The starting design is an antibody Fv, a heavy and a light variable domain, set against an ArnR1-like winged helix-turn-helix domain-containing protein from Caldisphaera. Every structure and binding outcome described here comes from computation, not from measurement.

Target: MVILVEQKKNRSRVKIYLDILETIEKEDKARLTRIMYNANIPYDRLLKYIDELKQKEIINEINDGDNRYYILTNKGKEFVKELKKIDSFLRGFGLSL

Starting design: VH: QVQLVQSGAEVKKPGSSVKVSCKASGYTSDDYMMHWVRQAPGQGLEWMGWIIFEYGNIQYNEKFKGRVTITADKSTSTAYMELSSLRSEDTAVYYCAREGDLRSYWGQGTTVTVSS VL: DIQMTQSPSSLSASVGDRVTITCKASQNIGNYLAWYQQKPGKAPKSLISSGSYLASGVPSRFSGSGSGTDFTLTISSLQPEDFATYFCQQFYHDPLTFGQGTKVEIK

Backbone model:
């Protein structure tokens, strides 16, 4: 007997990026554990997305001697601004990212 | 300043369980990871798992899954690690460690000896 | 699992020596690597995080370099209090894993 388990549809990569970046935007600077919780992303996957966003220069890592934080770059702020416009536009047609 | 104080040394028989406590004091945010790491005599360090007090997220090293239980009590700022079905190779010093990437805070260690 | 391999396993050195310890990851871990110092009977102490960031209160003679798979801890001028065992640790991917350690002994 073959049991088919219907897998819940995952967020698009762009939507995941937006969720991460909006968390950082709200917090001004954000620790990894807060991003993990607010964007609802498992630890291992989150580190991979963080690396991608760092390599694209959308976020920077800062250290204050005790903690590591992530902040939006100027490029990152513009990226979020444009994604929000696209998301809003799509929702006008009953679509989403 | 953050301080992690662990429960005292334990001598256990094979097949029994041990529960180690780790009380955090000082300035603490409950959204840091608390890790459990062990070190067998003359051996390296081995990660067992982590918990986040504030959110209750837990991750176990698959090696220990089924034998290790990590819990936390936010009201007392205390984390617990319980290891069941003890064997002689579980003889080790068990550490709790709070993540803060540039300055990890470690408990003093709890020696657990498993002997017949 | 990501294996962390340290070299050498042990070394003997004199006060004032430059000491270099290497750590190799079995896959790319970006800069998600930490270095710890451990003295007998004591818990590990953080030295370096994110491959190169010196932890608060750690002397500037300690430095870390590298990214990807190859990392180095350097002690520019060894002091008597630096005789200890040093561990690298990746925190990129579960399970978190440590190198086997490098014991630095007095010659």
């Amino acid at each position: 007997m073959v049991i088919l388990v219907e897998q819940k549809k995952n967020r698009s990569r762009v939507k995941i990026y937006l969720d991460i970046l909006e968390t950082i935007e709200k917090e001004d600077k954000a620790r990894l554990t807060r991003i993990m919780y607010n964007a609802n992303i498992p630890y291992d996957r989150l580190l991979k997305y963080i690396d991608e966003l760092k390599q694209k220069e959308i976020i920077n890592e800062i250290n204050d001697g005790d903690n590591r934080y992530y902040i939006l770059t100027n490029k990152g702020k513009e990226f979020v601004k444009e994604l929000k416009k696209i998301d809003s536009f799509l929702r006008g047609f009953g679509l989403s990212l | 300043q953050v301080q992690l104080v662990q429960s005292g040394a334990e001598v256990k028989k094979p097949g029994s369980s041990v529960k180690v406590s780790c009380k955090a004091s000082g300035y603490t945010s409950d959204d840091y990871m608390m890790h459990w790491v062990r070190q067998a005599p003359g051996q390296g360090l081995e990660w067992m798992g982590w918990i986040i007090f504030e959110y209750g997220n837990i991750q176990y090293n698959e090696k220990f899954k089924g034998r290790v239980t990590i819990t936390a009590d936010k009201s007392t700022s205390t984390a617990y690690m319980e290891l069941s079905s003890l064997r002689s190779e579980d003889t080790a010093v068990y550490y709790c460690a709070r993540e803060g990437d540039l300055r990890s805070y470690w408990g003093q260690g709890t020696t657990v000896t498993v002997s017949s | 699992d990501i294996q962390m391999t340290q070299s050498p396993s042990s070394l003997s050195a004199s006060v004032g020596d430059r000491v270099t310890i290497t750590c190799k990851a079995s896959q790319n871990i970006g800069n998600y690597l930490a270095w710890y110092q451990q003295k007998p009977g004591k818990a590990p102490k953080s030295l370096i995080s994110s491959g190169s960031y010196l932890a608060s209160g750690v002397p500037s003679r300690f430095s870390g370099s590298g990214s990807g798979t190859d990392f180095t801890l350097t002690i520019s001028s060894l002091q008597p209090e630096d005789f200890a065992t040093y561990f690298c640790q990746q925190f990129y991917h579960d399970p978190l894993t440590f190198g086997q350690g490098t014991k630095v002994e007095i010659k």

Residues are numbered sequentially along each chain, and antibody residues are marked heavy or light. Heavy CDR1 and CDR2 cover the target's Arg31 and the helical stretch from Thr33 to Tyr37. Heavy CDR3 meets the target's strand and loop from Asn63 to Arg68, while light CDR1 and CDR3 face the helix running from Tyr43 to Asp51. Each mutant is compared with the parent, meaning the best design so far.

The first mutant, heavy D31L/Y105N, is predicted to bind far worse. Heavy Asp31 forms salt bridges with the target's Arg31 and Arg34, whereas heavy Tyr105 only grazes target Asp66. The mutant cannot be placed reliably, so its contacts are unknown. Losing an acid beside arginines is a plausible cause, but the two swaps cannot be separated.

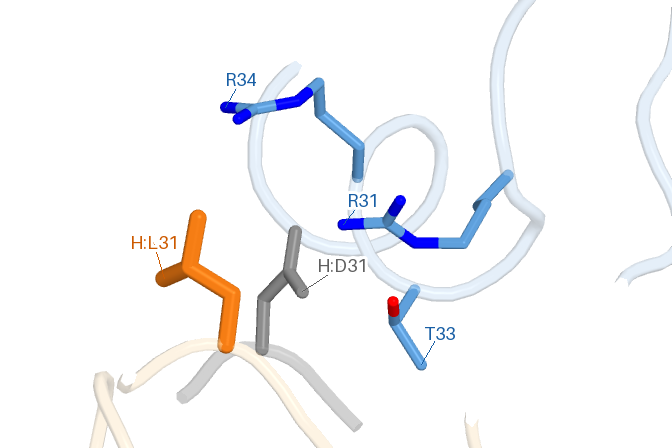
Heavy D31L, overlaid on the parent's pose near target Arg31, Thr33 and Arg34, with the old side chain gray, the new one orange and target residues blue. Each close-up shows one of several predicted models, with close polar atoms joined by dashes; a bond that most other predictions lack is treated as absent in the text.

With light F91Y, predicted binding is essentially unchanged. Light Phe91 lies against target Arg68 and hydrogen-bonds through its backbone to Tyr43. The tyrosine rests on target Leu47 instead, and the pose shifts. New contacts with target Lys48 may offset losses such as the salt bridge to Arg34. The parent stays.

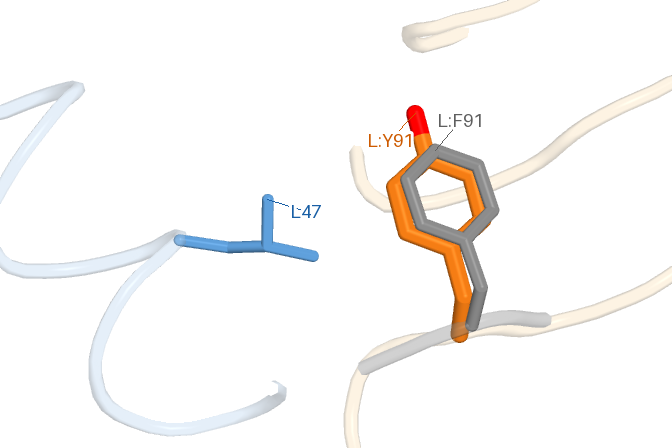
Light F91Y beside target Leu47, with the old binder overlaid on the new pose.

Heavy M33F with light Y92R comes out far ahead in the prediction. Heavy Phe33 keeps the methionine's contacts with target Thr33 and Tyr43 and adds Met36, as a broad ring suits a largely nonpolar patch. Light Tyr92 only skims the target, but the arginine lies along Leu47 and hydrogen-bonds to the backbone of Asp44. Either swap or both could be responsible, and both pass into the new parent.

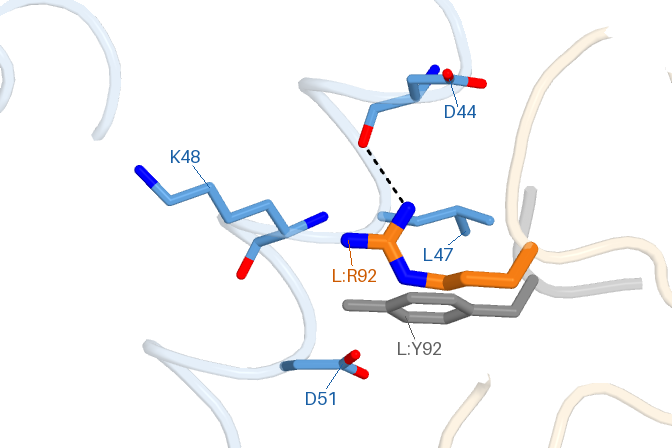
Light Y92R with target Asp44, Leu47, Lys48 and Asp51.

Heavy L102H with light R92Y is computed to be strongly unfavorable. It replaces the leucine that sits against target Asn63 with a polar ring and removes the arginine that reaches Asp44 and Leu47. No dependable pose emerges, so the contacts cannot tell us which loss matters more.

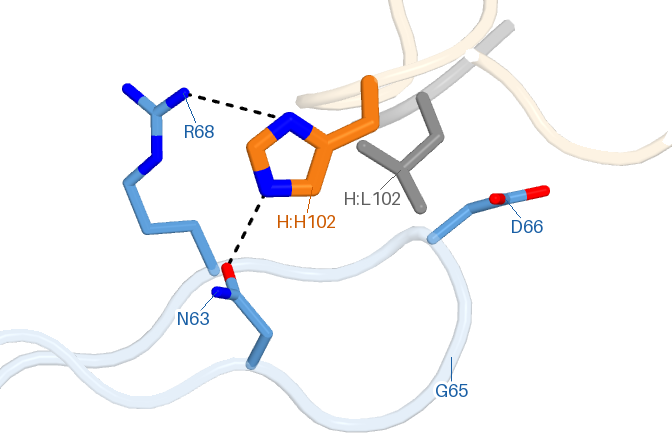
Heavy L102H near target Asn63, Gly65, Asp66 and Arg68.

Light L96F is predicted to boost binding. The leucine hardly reaches target Tyr43, while the larger phenylalanine settles against it, probably filling spare room beside that ring. Elsewhere, heavy Tyr105 gains a hydrogen bond to target Asp66. This mutant becomes the parent.

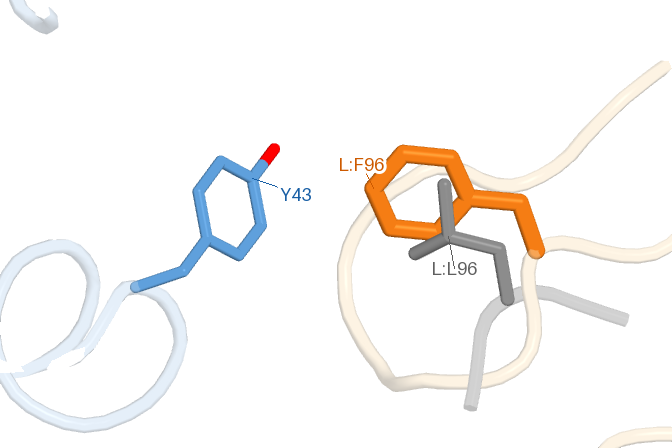
Light L96F next to target Tyr43.

Heavy S29D leaves predicted binding about where it was. The serine has little contact with target Arg31 in this parent, and the aspartate forms a salt bridge with it. However, heavy Asp31 loses its own bridge to that arginine. One acid seems simply to replace another, and the swap is not kept.

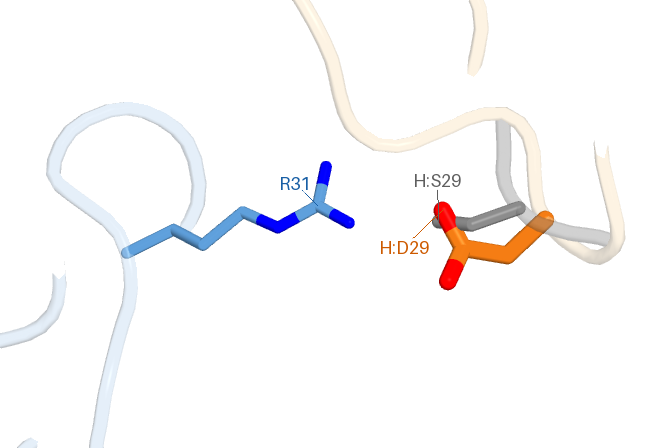
Heavy S29D next to target Arg31.

For heavy G100T, predicted binding is improved. The glycine makes a backbone-to-backbone hydrogen bond with target Asn67, whereas the threonine bonds to the backbone of Asp66. Heavy Leu102 also gains contact with target Arg68, and light Tyr53 bonds to the backbone of Gly65. A small, branched, polar side chain may steady CDR3 against this loop. Heavy Thr100 is carried forward.

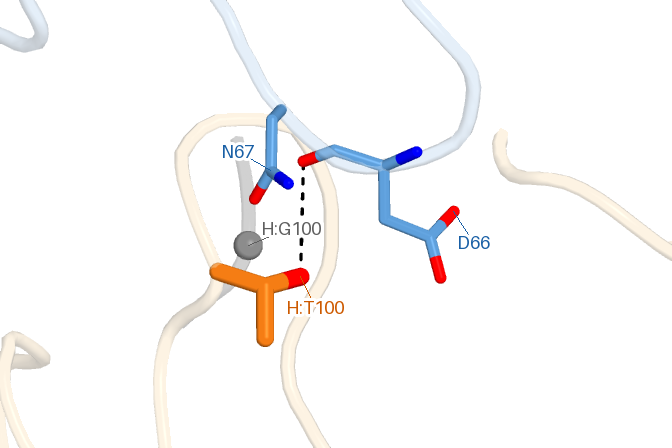
Heavy G100T with target Asp66 and Asn67.

Heavy D101P falls far behind in the prediction. The aspartate makes a salt bridge with target Arg31, touches Asn67 and Arg68, and hydrogen-bonds to the Arg68 backbone. Proline retains only the nonbonded contact with Arg68. Besides removing the charge, it restricts the backbone and has no amide hydrogen, which could disturb the shape of CDR3.

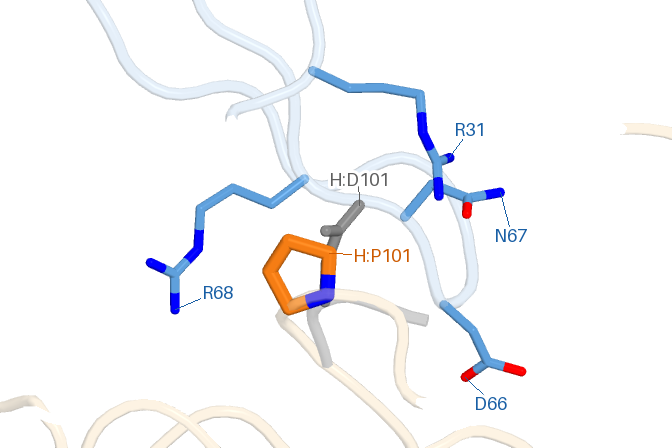
Heavy D101P among target Arg31, Asp66, Asn67 and Arg68.

Heavy L102F is predicted to bind worse. Both side chains touch target Asn63, Asp66, Asn67 and Arg68, but the position loses its backbone hydrogen bond with Asp66, which heavy Asp101 takes up instead. Light Tyr53 also loses contact with target Asn63. The ring may be too bulky for a space that leucine fits well.

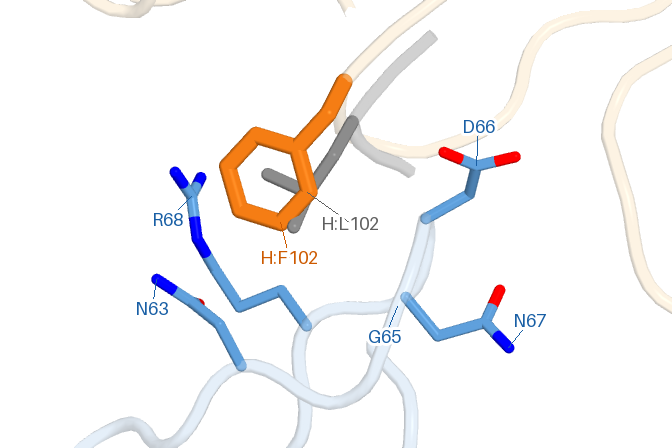
Heavy L102F with target Asn63, Gly65, Asp66, Asn67 and Arg68.

Predicted binding hardly moves with heavy Y32H. In this parent the tyrosine only brushes target Arg31, while the histidine rests against it and hydrogen-bonds to Asn67. These added contacts bring no clear benefit, for reasons the structure does not reveal, and the tyrosine stays.

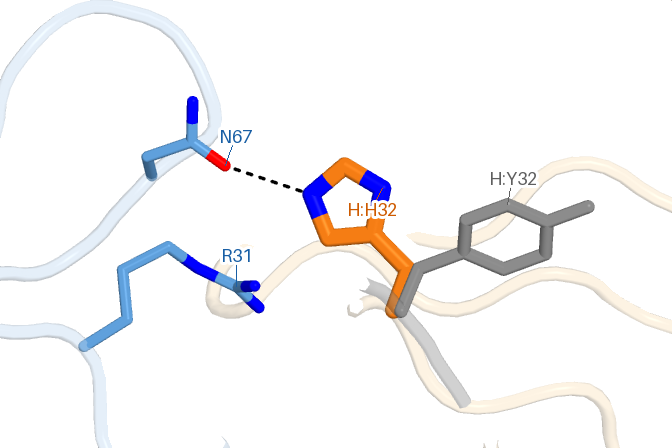
Heavy Y32H with target Arg31 and Asn67.

Light S56A/R92Y is predicted to diminish binding sharply. Alanine cannot make the serine's hydrogen bond to target Asp66. Light Tyr92 gives up the arginine's hold on target Asp44 and Leu47 and meets Lys48 instead, while heavy Leu102 loses much of its grip on the strand and loop. Both mutants that restore light Tyr92 fare badly, which suggests that the arginine matters, though each carries a second swap.

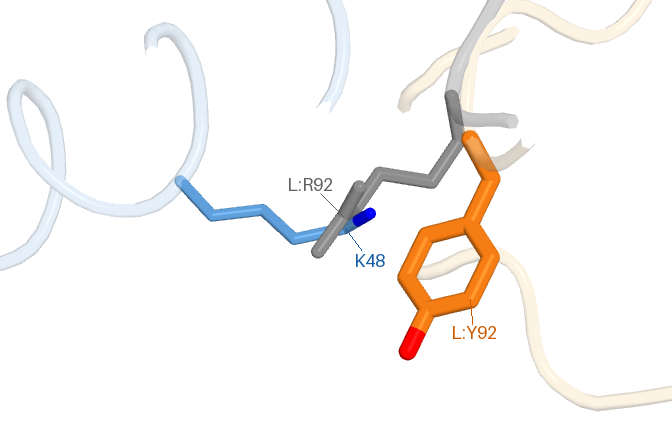
Light R92Y beside target Lys48, with the old binder overlaid on the new pose.

Heavy D101G comes out about level in the prediction. Glycine drops the salt bridge to target Arg31 and only skims Asp66 and Arg68, but heavy Thr100 gains hydrogen bonds with Asn67 and the Arg68 backbone. The acid therefore looks dispensable, and proline's penalty more likely arises from its constrained backbone. The parent keeps its aspartate.

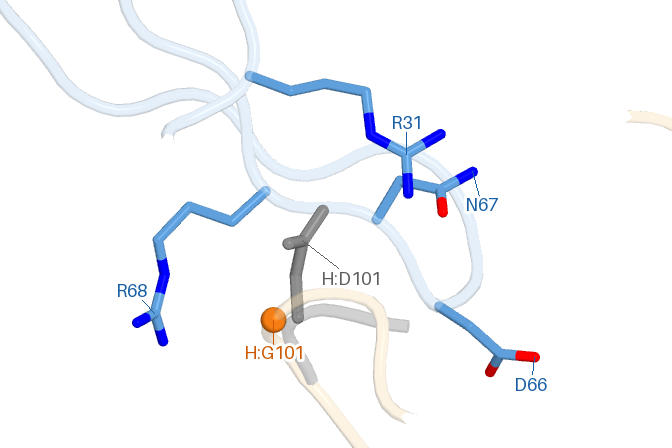
Heavy D101G among target Arg31, Asp66, Asn67 and Arg68.

Light Y32R also leaves predicted binding essentially unchanged. The tyrosine leans on target Leu47 and hydrogen-bonds to Asp51. Arginine keeps the Leu47 contact and forms a salt bridge with Asp51. Each offers a nonpolar stem and a polar tip, so they seem to do the same job, and the parent is retained.

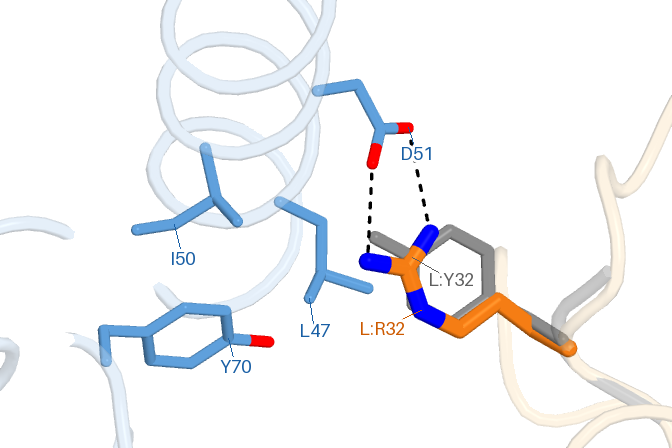
Light Y32R with target Leu47, Ile50, Asp51 and Tyr70.

With heavy Y55H, predicted binding is reduced. The tyrosine spans target Thr33, Arg34 and Tyr37, while the histidine reaches only Tyr37. The smaller, more polar ring probably covers too little of this helix.

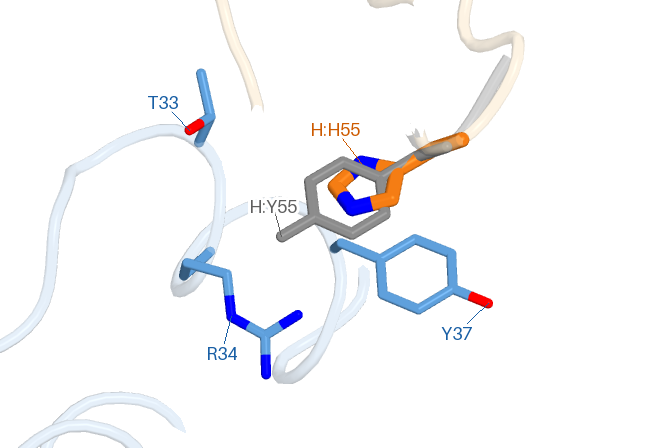
Heavy Y55H with target Thr33, Arg34 and Tyr37.

Heavy T100G with light G30N is computed to be unfavorable. Light Asn30 adds a hydrogen bond to target Asp51 where glycine had no stable contact. Heavy Gly100, however, loses the bond to the Asp66 backbone, and heavy Asp101 lets go of target Arg31 and Asn67. Since threonine alone outperformed glycine earlier, its removal is the likelier cause. The asparagine's own effect is unknown.

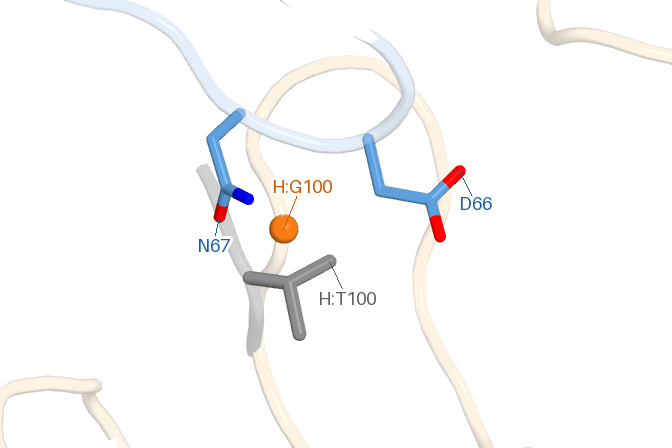
Heavy T100G with target Asp66 and Asn67.

Light H93Y makes no real difference to predicted binding. Both rings make only glancing contact with target Asp44, so the position appears peripheral in this parent. Heavy Tyr32 gains contacts with target Arg31 and Asn67, to no evident advantage, and the swap is not kept.

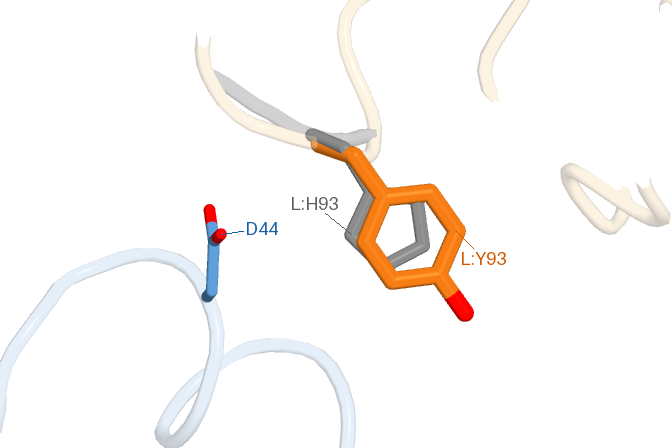
Light H93Y near target Asp44.

The best design overall carries heavy M33F/G100T and light Y92R/L96F. It is predicted to bind far better than the starting design, and its interface is modelled with confidence.

Final design: VH: QVQLVQSGAEVKKPGSSVKVSCKASGYTSDDYFMHWVRQAPGQGLEWMGWIIFEYGNIQYNEKFKGRVTITADKSTSTAYMELSSLRSEDTAVYYCARETDLRSYWGQGTTVTVSS VL: DIQMTQSPSSLSASVGDRVTITCKASQNIGNYLAWYQQKPGKAPKSLISSGSYLASGVPSRFSGSGSGTDFTLTISSLQPEDFATYFCQQFRHDPFTFGQGTKVEIK

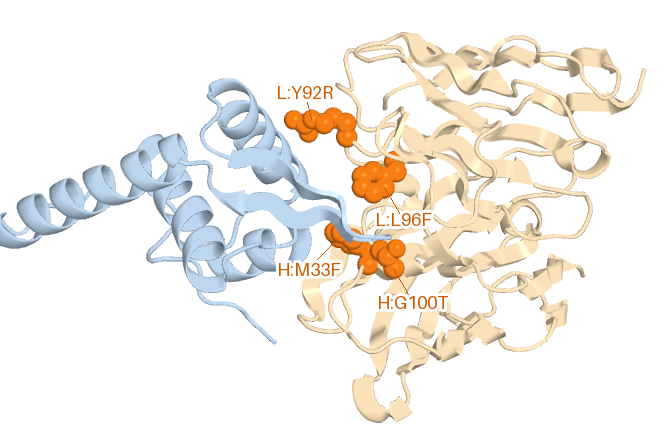
The whole final complex, with the target pale blue, the binder pale orange and the side chains that differ from the start as orange spheres.

On the target's helices, the predictions favor broad aromatic coverage: phenylalanine at light 96 against Tyr43, and tyrosine at heavy 55 across Thr33, Arg34 and Tyr37. Heavy Phe33 over target Met36 and light Arg92 along Asp44 and Leu47 are favored as a pair. Light 32 accepts tyrosine or arginine to bridge target Leu47 and Asp51. An acid at heavy 31 facing target Arg31 seems worth keeping, although it is never changed alone.

At the target's Asn63 to Arg68 segment, the predictions favor close fit and hydrogen bonds to the backbone, with threonine at heavy 100, aspartate or glycine at 101, and leucine at 102. Light Ser56 and heavy Tyr105 supply hydroxyls to target Asp66, though their separate worth is untested. They argue against proline at heavy 101, a bulky ring at heavy 102, histidine at heavy 55 and probably tyrosine at light 92. New salt bridges at heavy 29 or light 32, which only replace existing interactions, bring no predicted gain.